The antibody covers the target's C-terminal helix and the short tail after it, and reaches out to a nearby loop and the first residue of the chain. This surface mixes charged and polar side chains with a greasy patch dominated by a phenylalanine. The target is a PTS EIIB type-2 domain-containing protein from Bacillota, a family that relays phosphate during bacterial sugar uptake. Everything below, structures and outcomes alike, is computed: a structure prediction model's scoring of the interface stands in for binding, and nothing was measured.

Target sequence: MKIACVCAMGLGSSLILRMTVETALKQLHMKDVEVEVVDTSTARGSQADIIVSSHSFCEQLSDMGVAMIEVVNYTDANYIKEQLQKILFAQ

Starting antibody, heavy-chain and light-chain variable domains: VH: QVQLQQSGAEVKKPGESLKISCKGSGYSFTSYFIGWVRQMPGKGLEWMGIIAPDVGDTRYSPSFQGQVTISADKSISTAYMQWSSLKASDTAMYYCARIELIVGGGSPPQVDWVFDIWGQGTMVTVSS VL: DIQMTQSPSTLSASVGDRVTITCRASQSDSISVAWYQQKPGKAPKLLIYQASTLQSGVPSRFSGSESGTEFTLTISSLQPDDFATYYCQQTTKHPLTFGQGTKLEIK

Backbone model:
């Protein structure tokens, strides 16, 4: 499984978002999940199963047909944990 | 010390309602799903449904859709199954089990629903 | 729905025997299987998941394998504690389905 955190390059928030996603994955005991930080053009070329990003980037990428986790608070690991569970439960 | 503790045995009459419980302890209850399994006397195991207690989402086996209600109260680490009107054919052992999700490789990724810890069971007897 | 057909329904064997229980899926698409042991009056216990991965605390005489639509549980040297009913379950596609069970008895 591959999760793409879509952020502007060089922002500290991109590292925080990646750490928050990894915290949620650890809480769910998920293994063999690749987490990467990319920009929107790299995200379009990626084989991501899930996109985690802000509203504006999720909207820009809405045509990709992949699951989206839209975040407001980049440190809210519980929110990401809940959204991951909803995506997995729908499988 | 991870365990699921189920409520005690029940003896009921047809038409009565019932709610049985499954309390998780020794682990993070909201980090796992809970499944329910029926075993009729002398018979095999039947999957009834599952719940994600953190978000409240449920999924039912087609054989049990509309027959029971699965719910949870995450504030007390407890899942429930309830009947609005019991039938004699509901006489069975009912197990809850913790589900560990295992995400495999592949495209798309495979999700496995593994029942790793089981409660002791609740015997429900429905007779006139 | 994926049906899991388990065979044999009853198996008689002696202590020390190699025992094989088979579970056949009605479809071959990317499915995985778990195996459970249930003793009389007790809850099922997970033995194997993902067809061949041994659950922690389960003796190494238990093993699992898959070939096409066929999944096997093997006990390499049967012990007295192994008398039980064994169930397979396909764990991947909803609805999740169990095999009908195999009762393992001492000869």
């Amino acid at each position: 499984m591959k999760i793409a955190c879509v952020c502007a390059m060089g922002l500290g928030s991109s590292l925080i978002l990646r750490m928050t996603v990894e915290t949620a994955l650890k809480q769910l005991h998920m293994k063999d999940v690749e987490v990467e930080v990319v920009d929107t053009s790299t995200a379009r070329g990626s084989q991501a199963d899930i996109i985690v990003s802000s509203h504006s980037f999720c909207e820009q990428l809405s045509d990709m047909g992949v699951a989206m986790i839209e975040v407001v608070n980049y440190t809210d690991a519980n929110y990401i944990k809940e959204q991951l569970q909803k995506i997995l439960f729908a499988q | 010390q991870v365990q699921l503790q189920q409520s005690g045995a029940e003896v009921k009459k047809p038409g009565e309602s019932l709610k049985i419980s499954c309390k998780g302890s020794g682990y993070s209850f909201t980090s796992y799903f809970i499944g329910w399994v029926r075993q009729m006397p002398g018979k095999g195991l039947e999957w009834m449904g599952i719940i994600a207690p953190d978000v409240g989402d449920t999924r039912y086996s087609p054989s049990f859709q509309g027959q029971v209600t699965i719910s949870a109260d995450k504030s007390i680490s407890t899942a429930y199954m309830q009947w609005s009107s019991l039938k004699a054919s509901d006489t069975a052992m009912y197990y809850c089990a913790r589900i560990e999700l295992i995400v495999g490789g592949g495209s798309p990724p495979q999700v496995d629903w593994v029942f790793d810890i089981w409660g002791q069971g609740t015997m429900v007897t429905v007779s006139s | 729905d994926i049906q899991m057909t388990q065979s044999p329904s009853t198996l008689s064997a002696s202590v020390g025997d190699r025992v094989t229980i088979t579970c056949r899926a009605s479809q071959s698409d990317s499915i995985s299987v778990a195996w459970y042991q249930q003793k009389p009056g007790k809850a099922p216990k997970l033995l194997i998941y993902q067809a061949s991965t041994l659950q922690s605390g389960v003796p190494s005489r238990f093993s699992g394998s898959e070939s096409g639509t066929e999944f096997t549980l093997t006990i390499s040297s049967l012990q007295p504690d192994d008398f039980a009913t064994y169930y397979c379950q396909q764990t991947t596609k909803h609805p999740l389905t169990f095999g009908q069970g195999t009762k393992l008895e001492i000869k």

Residues are numbered sequentially along each chain. The contacts described all come from the heavy chain. In the starting model, CDR-H1 and CDR-H2 lie along target Lys81 to Gln91, with Phe89 at the center, while CDR-H3 reaches target Met1, Asp49 and Leu88.

## Step 1: heavy-chain Phe33Ile

Heavy-chain Phe33, in CDR-H1, packed against target Gln85 and Phe89. The mutation Phe33Ile was far inferior by the score, and the starting design remained the running best. The model gave no trustworthy placement for the variant, so its new contacts cannot be read. Losing the aromatic ring beside Phe89 is a likely reason.

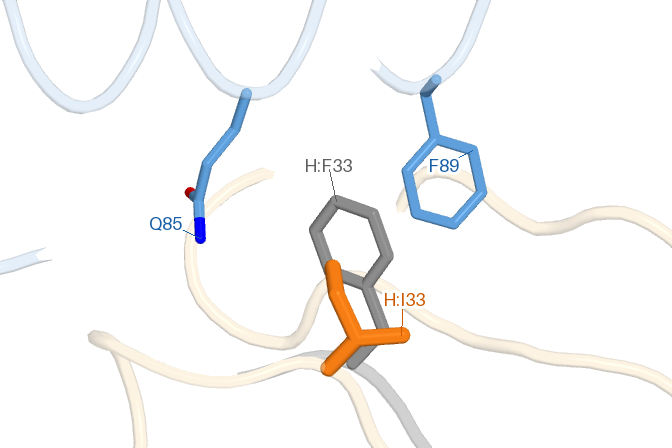
Heavy-chain Phe33Ile near target Gln85 and Phe89, with the old side chain in gray, the new one in orange and the target's residues in blue. The close-ups each come from a single predicted structure, whose polar contacts are dashed; only those that persist from model to model count as bonds in the text.

## Step 2: heavy-chain Ser31Thr

The side chain of heavy-chain Ser31, in CDR-H1, hydrogen-bonded to the backbone of target Gln27. Ser31Thr is predicted to destabilize the complex, by a plain margin, so the starting design stayed in place. Again the predicted pose was too uncertain to interpret. Threonine keeps the hydroxyl, so its added bulk may be what fits poorly.

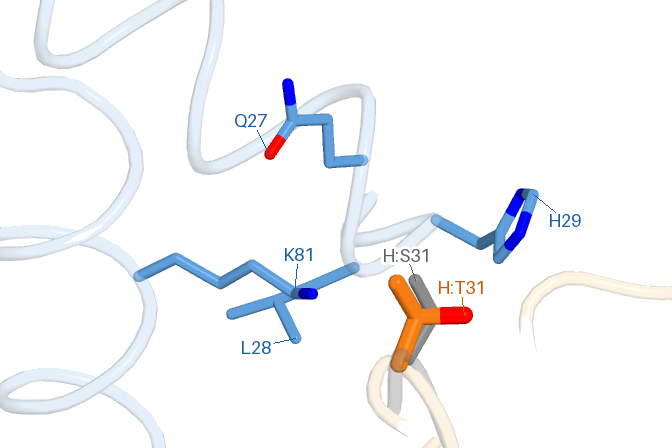
Heavy-chain Ser31Thr laid onto the earlier design's pose, with target Gln27, Leu28, His29 and Lys81.

## Step 3: heavy-chain Thr30Glu

Heavy-chain Thr30, also in CDR-H1, hydrogen-bonded to target Lys81, and its backbone made a second hydrogen bond to target Gln85. By the score, Thr30Glu was far inferior, and it was not carried forward. No reliable pose emerged. A negative charge near Lys81 might have been expected to help, so the contacts leave this result unexplained.

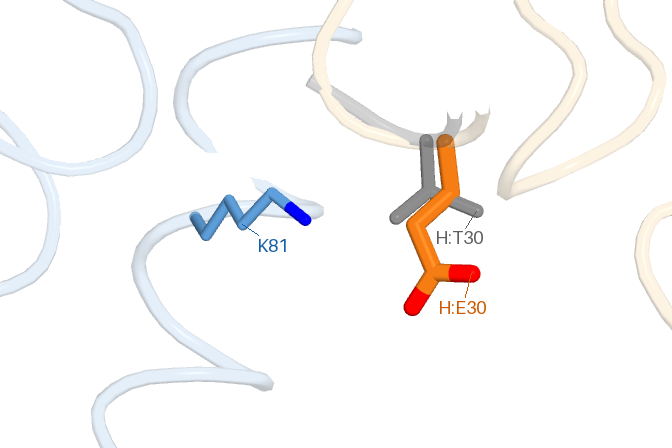
Heavy-chain Thr30Glu laid onto the earlier design's pose, with target Lys81.

## Step 4: heavy-chain Tyr32Gln

Heavy-chain Tyr32, in CDR-H1, packed on target His29. Tyr32Gln is predicted to destabilize the complex strongly, leaving the starting design as the running best. The model could not place this variant with confidence either. Glutamine is polar but has no ring to lay against the histidine, which probably matters here.

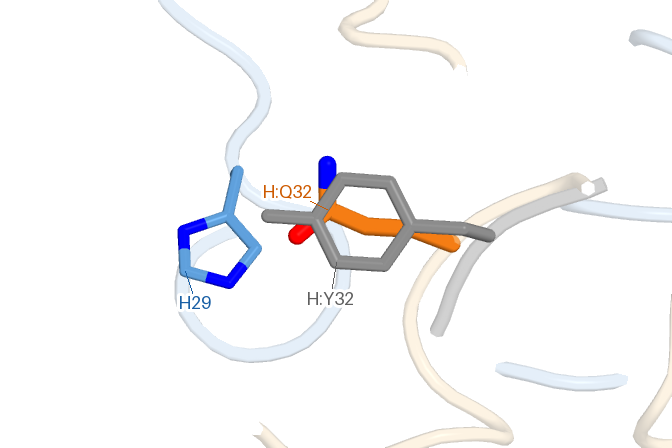
Heavy-chain Tyr32Gln beside target His29.

## Step 5: heavy-chain Pro109Leu

Heavy-chain Pro109, in CDR-H3, packed on target Met1 and Asp49. Pro109Leu is predicted to stabilize the complex by a large margin, and it became the running best. Leu109 kept both contacts, added packing on target Gln91, and made a backbone hydrogen bond to that residue. Elsewhere in the loop, Val103 gained packing on target Met30 and Leu88, and the backbone of Gly106 bonded to Asp49. The larger hydrophobic side chain probably fills this region better.

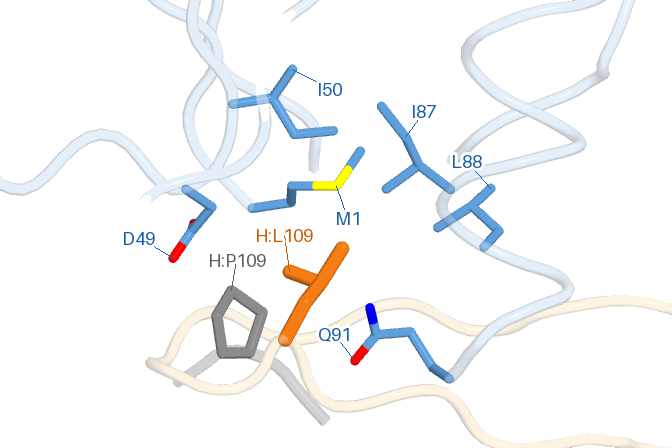
Heavy-chain Pro109Leu, with the old binder laid onto the new pose, near target Met1, Asp49, Ile50, Ile87, Leu88 and Gln91.

## Step 6: heavy-chain Phe33Ile

The mutation from the first step was now tried alongside Leu109. Phe33 still packed on target Gln85 and Phe89. Phe33Ile was once more far inferior by the score, so the Leu109 design was kept. With no dependable pose, only an inference is possible: isoleucine is greasy but not aromatic, and the site seems to need the ring.

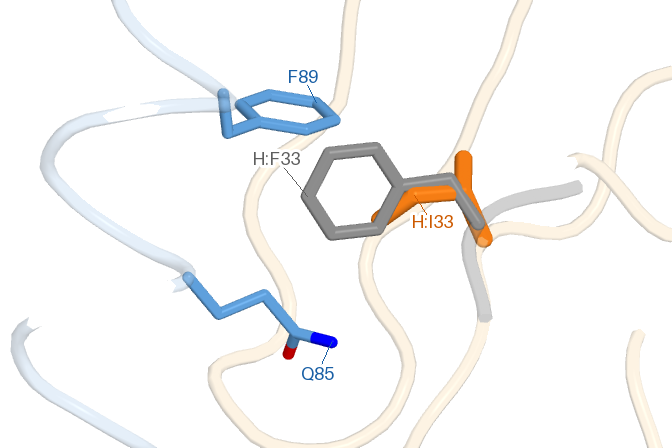
Heavy-chain Phe33Ile in the Leu109 design, with target Gln85 and Phe89.

## Step 7: heavy-chain Asp57Leu

In the running best, heavy-chain Asp57, in CDR-H2, formed a salt bridge with target Lys86 and packed on Phe89. Asp57Leu was superior by the score, a plain gain, and was carried forward. Leu57 gave up the salt bridge but packed on both residues. Val103 lost its contact with target Leu88, and Gly106 its hydrogen bond to Asp49. Presumably a hydrophobic side chain suits Phe89 well enough to outweigh these losses.

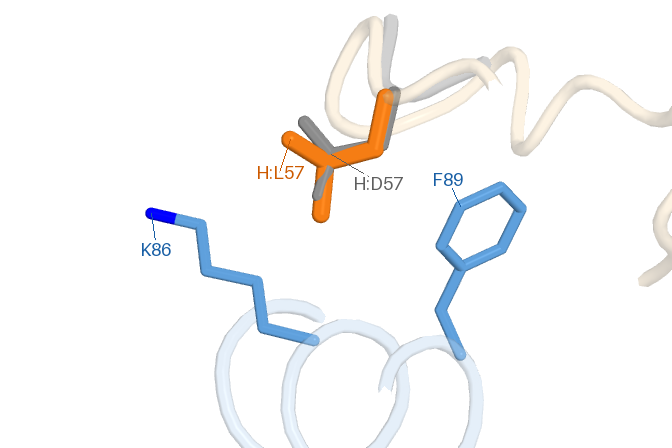
Heavy-chain Asp57Leu beside target Lys86 and Phe89.

## Step 8: heavy-chain Pro108Gly

Heavy-chain Pro108, next to Leu109 in CDR-H3, had no steady contact with the target. Pro108Gly is predicted to stabilize the complex, again plainly, and it joined the running best. Gly108 itself only grazed target Met1 and Asp49. The changes lay mostly around it: Leu109 now packed on target Ile50 and Ile87, and the side chain of Arg59 hydrogen-bonded to the backbone of Ala90, while Val103 lost Met30 and Val111 lost Gln91. The smaller residue may give Leu109 room to reach the isoleucines.

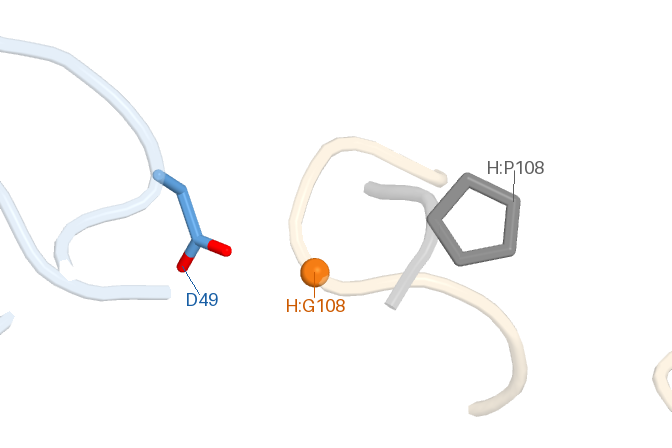
Heavy-chain Pro108Gly, with the old binder laid onto the new pose, near target Asp49.

## Step 9: heavy-chain Phe33Val

Phe33 still packed on target Gln85 and Phe89. Phe33Val was far inferior by the score, so the running best did not change. This time the contacts were readable: Val33 touched Phe89 but not Gln85, Asp54 lost its packing on Gln85, and Arg59 lost its bond to Ala90. Valine is probably too small, and it lacks the ring.

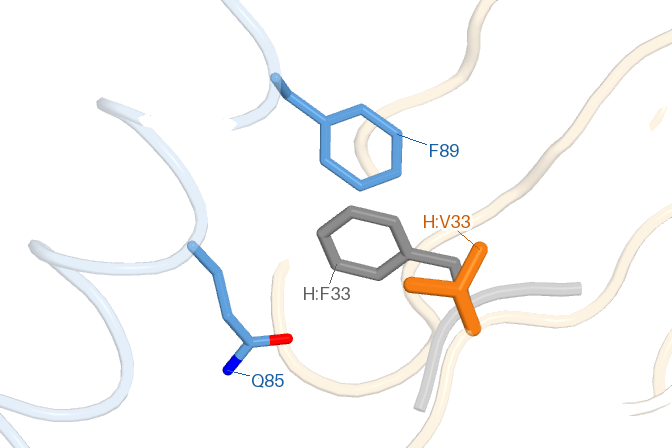
Heavy-chain Phe33Val with target Gln85 and Phe89.

## Step 10: heavy-chain Tyr32Glu

In the running best, Tyr32 both packed on and hydrogen-bonded to target His29. Tyr32Glu is predicted to destabilize the complex severely, and was dropped. Glu32 made only glancing contact with target Leu28 and His29, and Arg59 lost its bonds to the backbone of Ala90 and Gln91. As with glutamine, the missing aromatic surface is the likely problem.

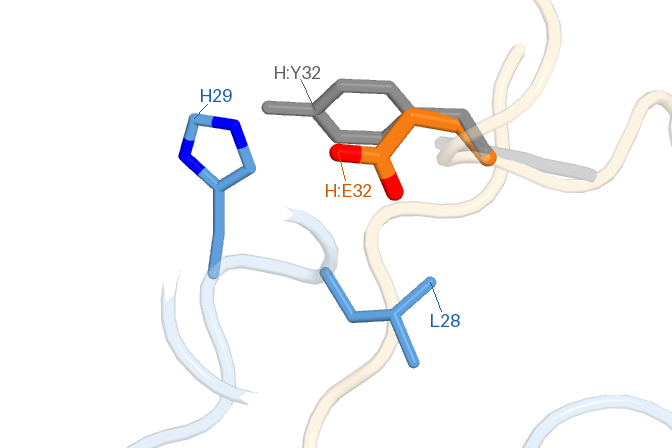
Heavy-chain Tyr32Glu near target Leu28 and His29.

## Step 11: heavy-chain Val55Lys

Heavy-chain Val55, in CDR-H2, packed on target Glu82 and Lys86. By the score, Val55Lys was far inferior, and valine was retained. Lys55 did form a salt bridge with Glu82, but its packing on Lys86 disappeared, and Asp54 lost both its hydrogen bond to and its packing on Gln85. Placing a positive charge near Lys86 may have cost more than the new salt bridge gave.

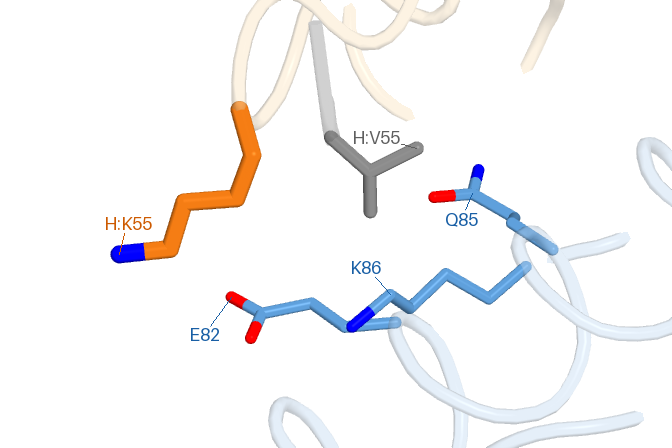
Heavy-chain Val55Lys with target Glu82, Gln85 and Lys86.

## Step 12: heavy-chain Phe33Arg

Phe33 held its usual place against target Gln85 and Phe89. Phe33Arg is predicted to destabilize the complex, plainly though less drastically than the other substitutions here, so Phe33 stayed. Arg33 kept Phe89 but lost Gln85, and the hydrogen bonds from Thr30 to Lys81 and from Tyr32 to His29 vanished. A long, charged side chain seems a poor stand-in for an aromatic one.

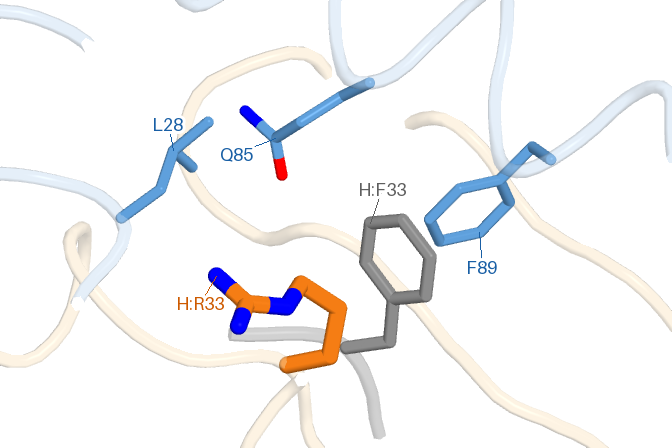
Heavy-chain Phe33Arg with target Leu28, Gln85 and Phe89.

## Step 13: heavy-chain Arg59Ser

The side chain of heavy-chain Arg59, in CDR-H2, hydrogen-bonded to the backbone of target Phe89, Ala90 and Gln91, and packed on Phe89. Arg59Ser was far inferior by the score, and the running best stood. Ser59 still packed on Phe89, but all three hydrogen bonds were gone. Serine is probably too short to replace them.

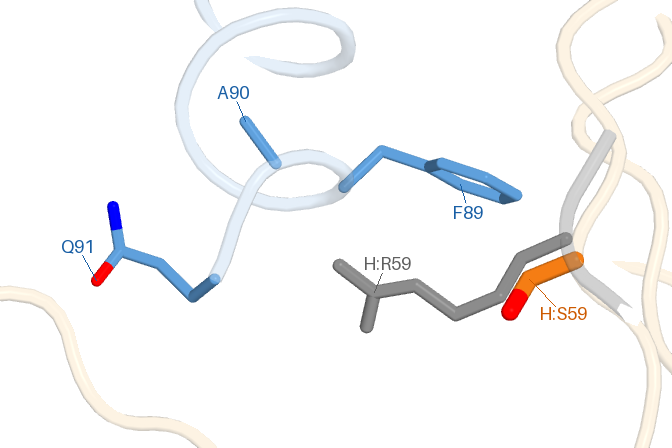
Heavy-chain Arg59Ser with target Phe89, Ala90 and Gln91.

## Step 14: heavy-chain Tyr32Phe

Tyr32 packed on target His29 and hydrogen-bonded to it. Tyr32Phe left the predicted stability essentially unchanged, and tyrosine was kept. Phe32 preserved the packing without the hydrogen bond, while the backbone of Thr30 gained one to Lys81. The ring therefore appears to matter more than the hydroxyl.

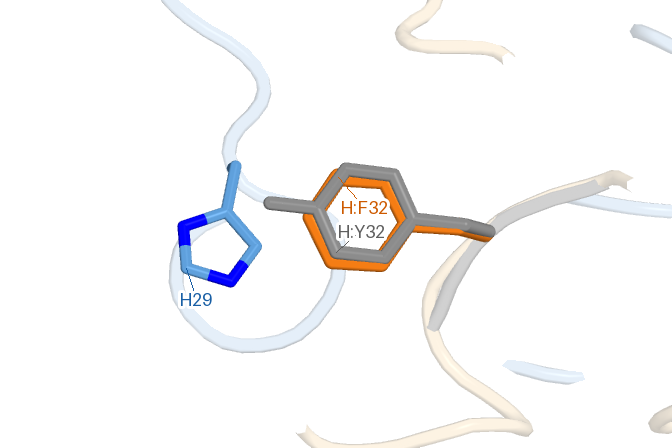
Heavy-chain Tyr32Phe beside target His29.

## Step 15: heavy-chain Asp54Ile

Heavy-chain Asp54, in CDR-H2, formed a salt bridge with target Lys81 and hydrogen-bonded to and packed on Gln85, despite sitting close to the like charge of Glu82. Asp54Ile was inferior by the score, by a plain margin, and was not adopted. Ile54 packed on all three residues, but the salt bridge and hydrogen bond were lost. Among these polar neighbors, packing alone probably does not compensate.

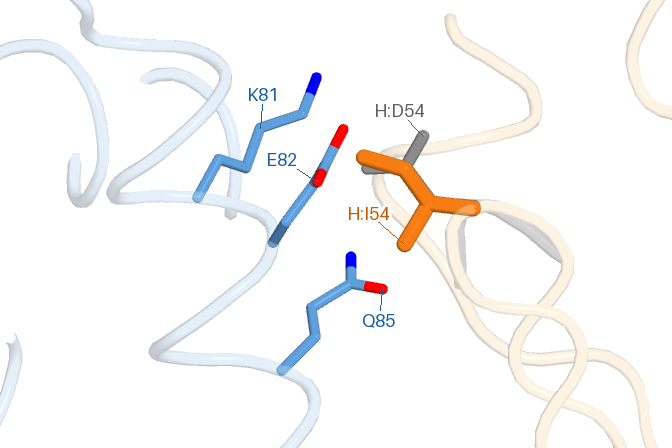
Heavy-chain Asp54Ile with target Lys81, Glu82 and Gln85.

## The resulting design

The overall best is the design from step 8, which carries Pro109Leu + Asp57Leu + Pro108Gly. It is predicted to be far superior to the start, with a confidently modelled interface.

Final antibody, heavy-chain and light-chain variable domains: VH: QVQLQQSGAEVKKPGESLKISCKGSGYSFTSYFIGWVRQMPGKGLEWMGIIAPDVGLTRYSPSFQGQVTISADKSISTAYMQWSSLKASDTAMYYCARIELIVGGGSGLQVDWVFDIWGQGTMVTVSS VL: DIQMTQSPSTLSASVGDRVTITCRASQSDSISVAWYQQKPGKAPKLLIYQASTLQSGVPSRFSGSESGTEFTLTISSLQPDDFATYYCQQTTKHPLTFGQGTKLEIK

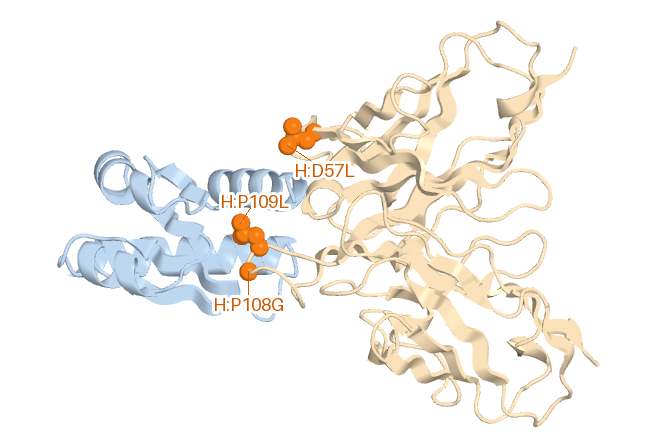
The whole final complex, with the target in pale blue, the binder in pale orange and the side chains that differ from the start as orange spheres.

## What this target wants from a binder

The predictions favor an aromatic side chain at heavy-chain 33, against target Phe89 and Gln85; isoleucine, valine and arginine all fell short. Position 32 also wants a ring, over target His29. Tyrosine and phenylalanine scored alike, whereas glutamine and glutamate failed.

In CDR-H2, the predictions favor keeping Arg59 for its hydrogen bonds to the target's tail, Asp54 for Lys81 and Gln85, and a small hydrophobic residue at 55 rather than lysine. Leucine is preferred to aspartate at 57, even at the cost of a salt bridge. Charge thus seems to pay at 54 but not at 57.

In CDR-H3, leucine at 109 brought the one large gain. Glycine at 108 helped further, though it was tested only with Leu109 and Leu57 already present. Thr30 and Ser31 are best left alone, on thinner evidence: one substitution was tried at each, and neither gave a readable pose.